Antibody Fv design against phage regulatory protein CII

The target is the phage regulatory protein CII (CP76) from Pseudomonas, or possibly one domain of it. The site is a mostly helical surface with adjoining loops, and the binder is an antibody Fv.

Target sequence: MEHIENAVHETVLDAGAKKLAPMIGLSHTALLQRTNPKNDDHKLTLAQFFLINLHSKDQRSLRALAAELGYELAPIQKASKATPMAALMETLRDSASTTQVAMDALADSVLTAQEKRDIETAVAKEMRSLQEFLNAIKSSAGLQQVG

Starting Fv: VH: QVQLTESGPGLVAPSQSLSITCTVSGFSLTTRAVHWVRQPPGKGLEWLVVIYTEGDTEYNSALKSRLSISKDNSKSQVFLKMNSLQTDDTAMYYCARGSHFDYWGQGTTLTVSS VL: DIELTQSPATLSVTPGDSVSLSCRASQSVFNFLHWYQQKSHESPRLLIKYASTLASGIPSRFSGSGSGTDFTLSINSVETEDFGMYFCQQFGDDPWTFGGGTKLEIK

Predicted complex (target, then binder):
Amino acid sequence: MEHIENAVHETVLDAGAKKLAPMIGLSHTALLQRTNPKNDDHKLTLAQFFLINLHSKDQRSLRALAAELGYELAPIQKASKATPMAALMETLRDSASTTQVAMDALADSVLTAQEKRDIETAVAKEMRSLQEFLNAIKSSAGLQQVG
Amino acid sequence: QVQLTESGPGLVAPSQSLSITCTVSGFSLTTRAVHWVRQPPGKGLEWLVVIYTEGDTEYNSALKSRLSISKDNSKSQVFLKMNSLQTDDTAMYYCARGSHFDYWGQGTTLTVSS
Amino acid sequence: DIELTQSPATLSVTPGDSVSLSCRASQSVFNFLHWYQQKSHESPRLLIKYASTLASGIPSRFSGSGSGTDFTLSINSVETEDFGMYFCQQFGDDPWTFGGGTKLEIK
């Protein structure tokens, strides 16, 4: 809980409590107090927590909540503009890149910090292109109806 | 590796204007506020201004008429301008991150002298 | 503006001594007060947040207490690297303000 409360308070301070408070229906002082992790008398309501995330456009506290429960956040993907075949080809390119980066890094039995970051970057890119391919398939109503 | 780096003119004549830049890395200006703080030689710290994530600002009331702050999120830069400089504006100028000033730049010295 | 008054202005001690530094606010800032250390020719470093919470990487010989208007930074068994300036800073109301500082120096 403290990690979540810290993240909420930091969000309010970074976004500006004076701006957020009226959007949430609180005075400036009330917002600061209710998000104060050391305040044991006043807590945010669920609605106030939602409005802070909504109006700050900062998901730090929502991410902290998810992490406390053993989850991570993924943004809801919008419909893809790519055709399914174009998106598929991108996954193949990214998979080849990940394979090459991993083979080069693992070949010498010593995995440097830079090599770890290179692999992580390549894997993240491949995960994004796989997600884009999935989105392209889901968005392709024409595939169900194409004769 | 959060970093903040200030750059400025060093020496400026009285009545002129100061422009200094804070360049940040390791975080986004869309998720963290940035503050300016100054320290005259041998003296304490004085908070100047903040620019919030969405671009709203708050100023030290004593200096508000002479200060402006802006940022360019895509360049990761925050810009401080101060007009009508006086010799007592001579100080080290720091930019600092966010809610706890957990990261500070190294500072840039401004000397206001004829 | 909320004024923060730090006392004493200078505190001369021998390494191994325990010390307390005071910060008094002109009106309540609740627990919205941070403490910073600044060594010669360095940028300030966060020591204590929310009046009493030790910042990451800060030795346990540092502690903070107080709320409202009266705050204290304590250092148990001062070490040679602790000499320098100490500032309190409030964020309970705009504008945010700093105290004038306490210089901790070797006796």

The site includes a helical stretch carrying H9, E10, L13 and D14, followed by K18 and K19. It also takes in H28 through Q33, a loop from N36 to K38, and H55 through R60. Fv residues are always marked heavy or light and numbered sequentially along each chain, and unmarked residues belong to the target. All structures and binding changes here come from computer predictions, not from experiments. Each mutant is compared with the baseline, the best design up to that point.

Light D94Y, in CDR-L3, is strongly disfavored by the calculation. The aspartate only grazes K18 and H28, and the tyrosine mutant cannot be placed reliably on the target. Such faint contacts explain little, though removing a negative charge near K18 and adding a bulky ring could both matter.

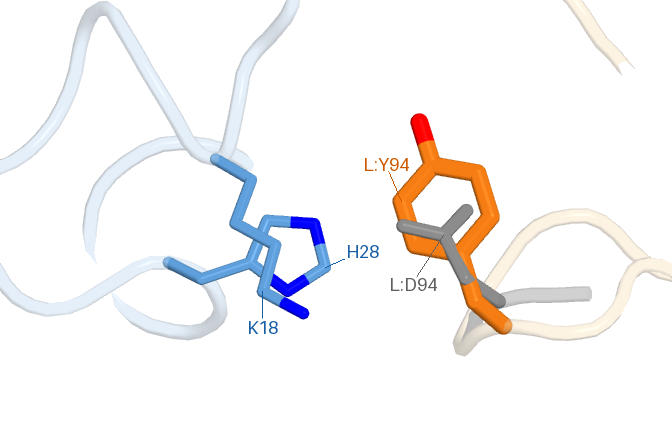
Light D94Y near target K18 and H28, with the old side chain in gray, the new one in orange and target residues in blue. Dashes in these pictures mark polar contacts in a single prediction; the description keeps to bonds found in a majority of the models.

Light F32L, in CDR-L1, is predicted to be harmful. The phenylalanine rests against L32, Q33 and N36, whereas leucine leaves the model unsure how the Fv docks. Leucine is also hydrophobic, so the broad, flat ring is probably what suits this patch.

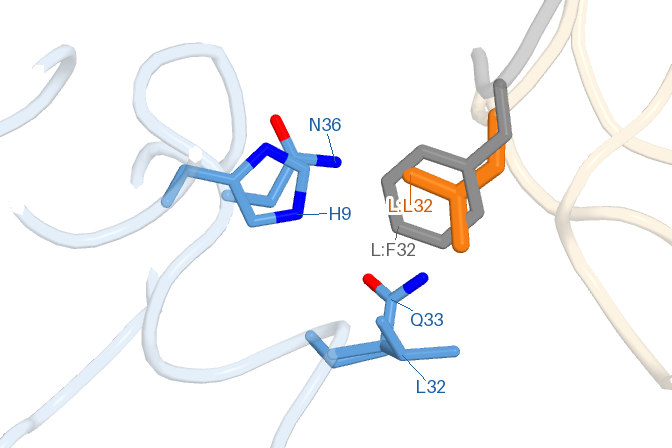
Light F32L with target H9, L32, Q33 and N36.

With light G92L, in CDR-L3, computed binding goes up. The glycine hardly reaches L32, while the leucine hydrogen-bonds to H28 through its backbone. Neighboring light D93 now lies against H28 and forms a salt bridge with K18, which heavy E58 gives up, and heavy Y52 gains contact with D14. The benefit may come from a better-seated loop more than from the leucine side chain itself. This mutant becomes the baseline.

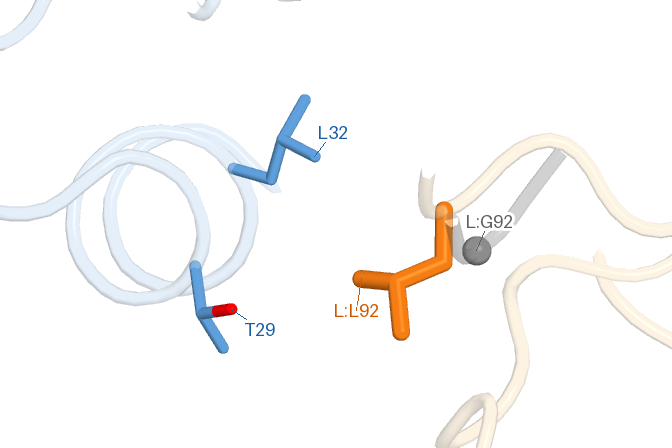
Light G92L beside target T29 and L32.

Light Y50F, in CDR-L2, brings a large predicted loss. The tyrosine hydrogen-bonds to H9 and sits against H9, P37 and K38. Phenylalanine keeps that packing and adds N36, but has no hydroxyl for the bond. Elsewhere, heavy H100 loses its hydrogen bond to E10, heavy Y52 its contact with D14, and light F32 its contact with H9. The hydroxyl may therefore help position the wider interface.

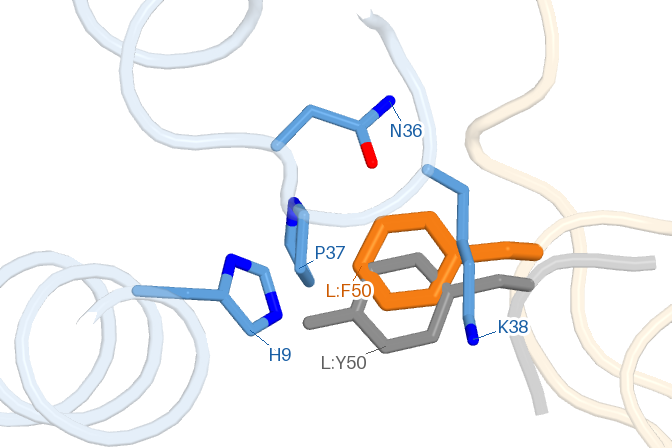
Light Y50F among target H9, N36, P37 and K38.

Heavy R32H, in CDR-H1, underperforms badly in silico. In the baseline, the arginine forms salt bridges with E10 and D14, despite lying near the like charge of R60. No dependable docking emerges with histidine, which is shorter and mostly uncharged, and so presumably cannot serve the acidic pair.

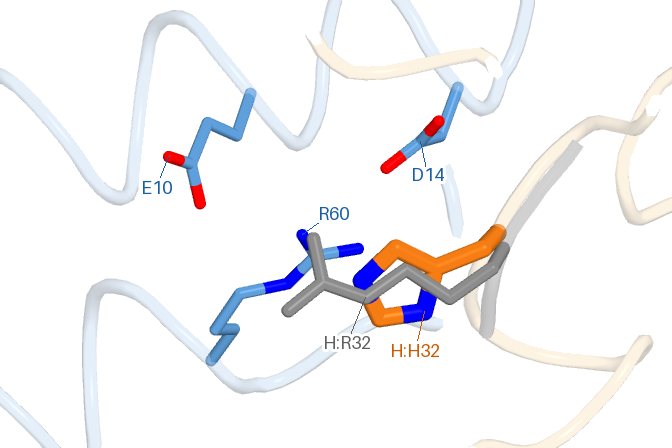
Heavy R32H with target E10, D14 and R60.

Computed binding drops sharply with heavy G98A, in CDR-H3. The glycine just brushes D14, and the model finds no convincing placement for the alanine mutant. There may be no room for even a methyl group, or the loop may need a backbone shape that glycine adopts more easily. The contacts do not settle which.

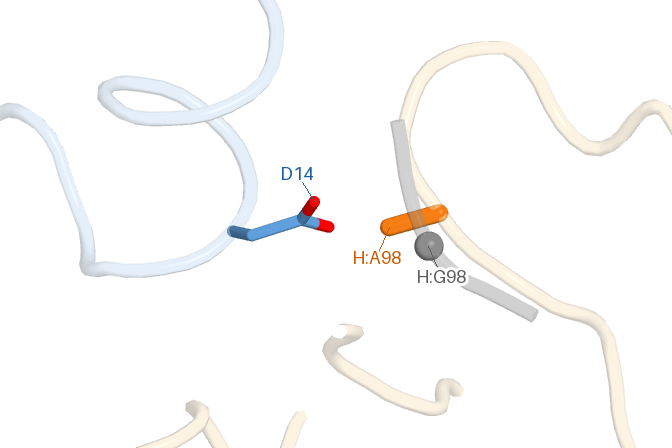
Heavy G98A next to target D14.

Heavy Y52W, in CDR-H2, is predicted to be very harmful. The tyrosine lies over D14, A15 and G16, where small residues let a ring approach the target's backbone. With tryptophan the binding mode becomes uncertain, plausibly because the larger ring does not fit so close a seat.

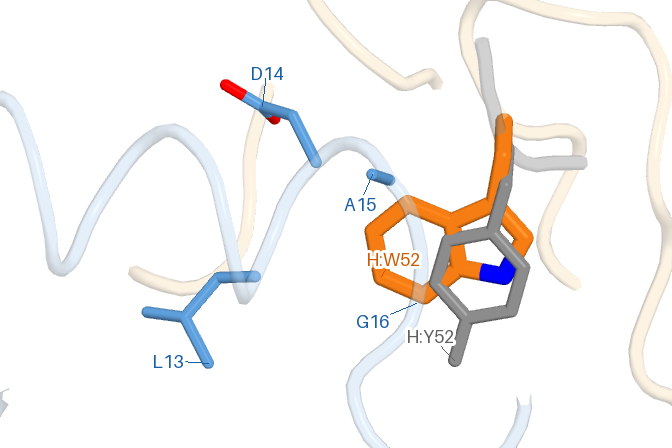
Heavy Y52W, laid onto the earlier design's pose, with target L13, D14, A15 and G16.

The calculation disfavors light N31T, in CDR-L1. Threonine hydrogen-bonds to N36, as the asparagine does, and also touches K38, while light T53 trades its packing on K38 for a hydrogen bond. These contacts offer no clear reason for the decline.

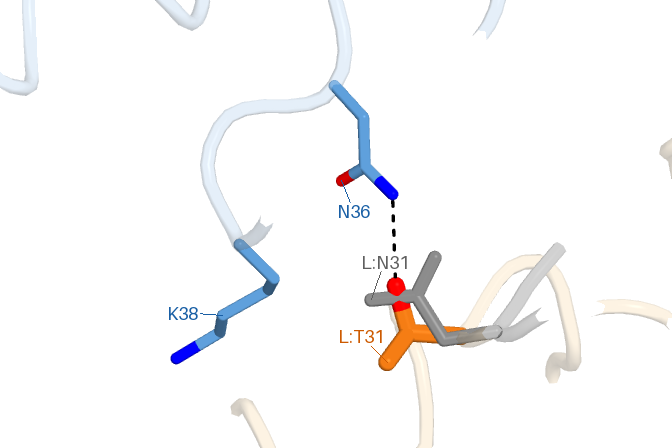
Light N31T with target N36 and K38.

Heavy E54Q, in CDR-H2, gives a predicted gain. The glutamate's salt bridge with K57 is replaced by a hydrogen bond to the backbone of H55 and packing against S56 and K57. Unlike a carboxylate, an amide can donate a hydrogen bond to a backbone carbonyl, and it costs less to bury, which may outweigh the lost charge pair. The swap joins light G92L in the baseline.

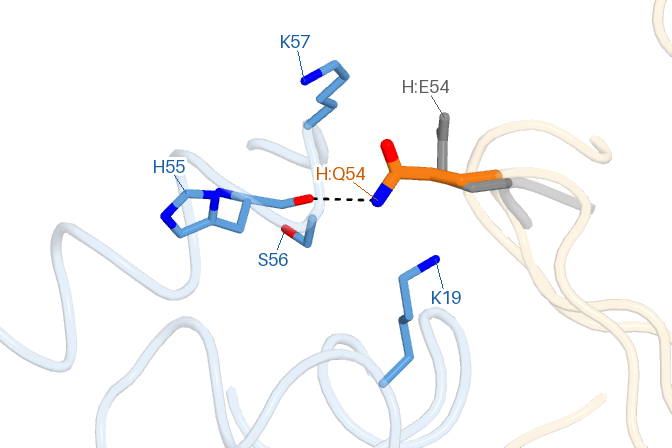
Heavy E54Q with target K19, H55, S56 and K57.

Heavy D56N, in the same loop, leaves computed binding about level. Asparagine stays against K19 but exchanges the aspartate's salt bridge there for a hydrogen bond to the backbone of A15. The two interactions seem to be of similar worth, and the baseline is unchanged.

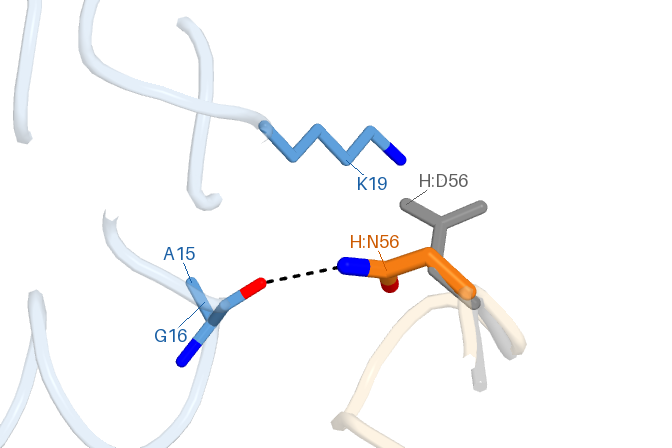
Heavy D56N near target A15, G16 and K19.

The mutant combining heavy T31V with light N31R/F91Y underperforms in silico. Heavy V31 keeps the threonine's backbone hydrogen bond to R60, but leans on R60 instead of D58. Light R31 loses the asparagine's hydrogen bonds to N36 and the K38 backbone, and makes only glancing contact with either. Light Y91 retains the phenylalanine's packing on L13 and adds packing and a hydrogen bond to H9. Meanwhile light Y50 loses its H9 bond and K38 contact, and heavy Y52 loses contact with D14. An arginine beside the positive K38 is a reasonable suspect, but the swaps cannot be judged separately here.

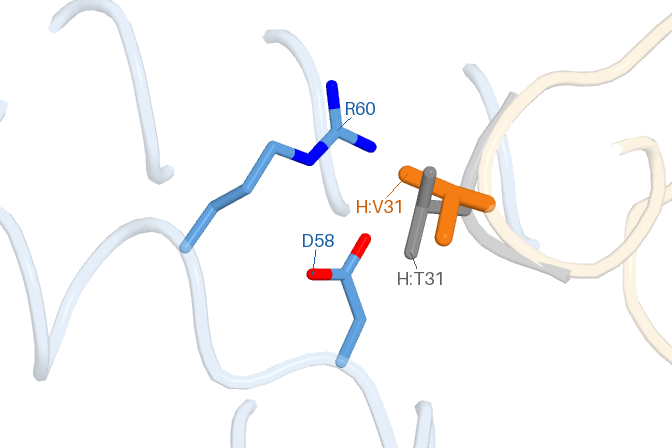
Heavy T31V, one of the swaps in this mutant, with target D58 and R60.

Heavy S99A, in CDR-H3, is predicted to be harmless, with no clear gain. Both residues sit against E10 and L13 and hydrogen-bond to D14 through their backbone, so the serine hydroxyl appears dispensable. The baseline keeps serine.

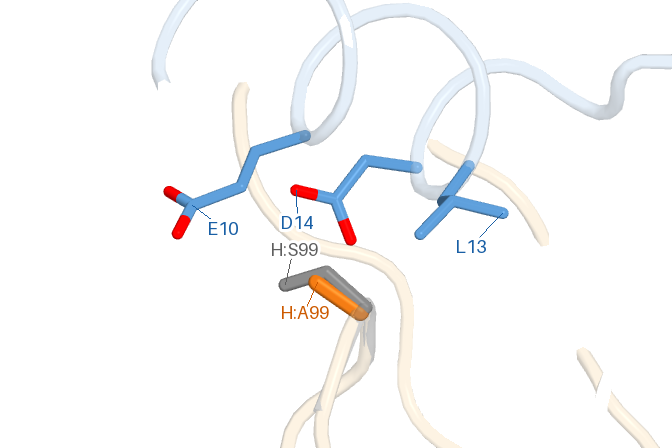
Heavy S99A with target E10, L13 and D14.

Heavy D56N together with light S52D/F91Y is favored by the calculation. Heavy N56 again trades the K19 salt bridge for a bond to the A15 backbone. In CDR-L2, light S52 has no consistent target contact, whereas the aspartate puts a negative charge at the fringe of K38, and light T53 shifts from packing on that lysine to hydrogen-bonding with it. Light Y91 stays on L13, packs against H9 and takes over the H9 hydrogen bond from light Y50, so that particular bond from light Y50 seems replaceable. Heavy D56N alone makes little difference, which points toward the light swaps or the combination, but neither light swap is tested alone. All three enter the baseline.

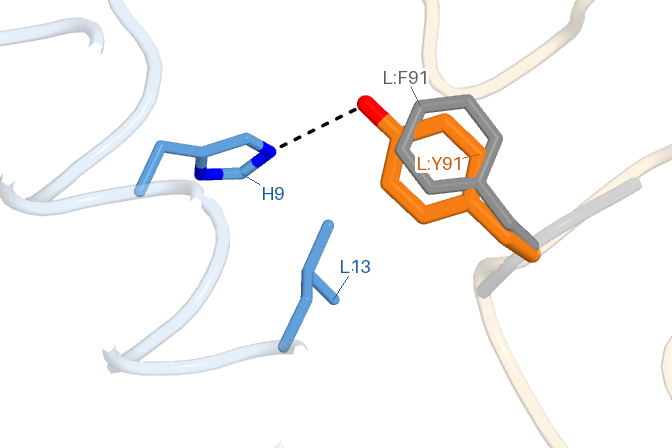
Light F91Y, one of the swaps in this mutant, with target H9 and L13.

Heavy S99A with light A55E/D94E makes no appreciable difference to computed binding. Heavy A99 sits on E10 and L13 as the serine does, with a backbone bond to D14. Light position 55 has no lasting target contact as either residue. Light E94 preserves the salt bridge that the aspartate makes with K18 in this baseline, and adds some packing there, suggesting that either acid can serve. These swaps are not kept.

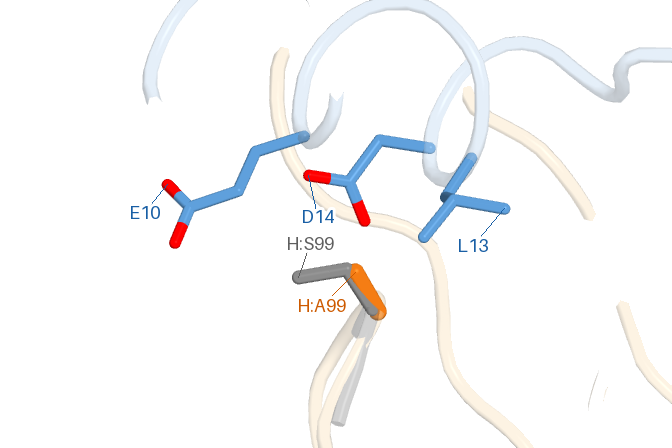
Heavy S99A, one of the swaps in this mutant, with target E10, L13 and D14.

The best design overall carries heavy E54Q/D56N and light S52D/F91Y/G92L. Its predicted binding is far better than that of the starting Fv, and the modelled interface is moderately confident.

Final Fv: VH: QVQLTESGPGLVAPSQSLSITCTVSGFSLTTRAVHWVRQPPGKGLEWLVVIYTQGNTEYNSALKSRLSISKDNSKSQVFLKMNSLQTDDTAMYYCARGSHFDYWGQGTTLTVSS VL: DIELTQSPATLSVTPGDSVSLSCRASQSVFNFLHWYQQKSHESPRLLIKYADTLASGIPSRFSGSGSGTDFTLSINSVETEDFGMYFCQQYLDDPWTFGGGTKLEIK

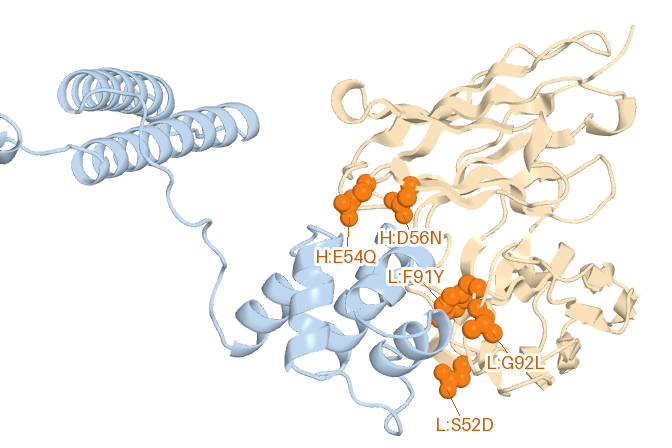
The whole final complex, with the target in pale blue, the Fv in pale orange and side chains that differ from the start as orange spheres.

The predictions favor a binder that grips the helix from H9 to D14 with both chains. On the heavy chain, that means a long positive side chain at heavy R32 for E10 and D14, glycine at heavy 98, serine or alanine at heavy 99, and tyrosine at heavy 52 over L13 to G16. The modelled hydrogen bonds from heavy H100 to E10, and from the backbones of heavy A33 and T53 to D14, complete this grip. Near H55 and K57, a neutral amide at heavy 54 is preferred to an acid, while heavy 56 accepts either.

On the light chain, the calculation favors an aromatic ring at light F32 against L32, Q33 and N36, tyrosine at light 50 by H9, P37 and K38, and asparagine at light 31 for N36. Leucine at light 92 is preferred to glycine near H28, with acids at light 93 and 94 facing K18. Light Y91 and D52 are supported only as part of a combination. The changes predicted to be worth avoiding are extra bulk at heavy 52 or 98, tyrosine in place of the acid at light 94, threonine at light 31, and removal of the heavy R32 charge, the light F32 ring or the light Y50 hydroxyl.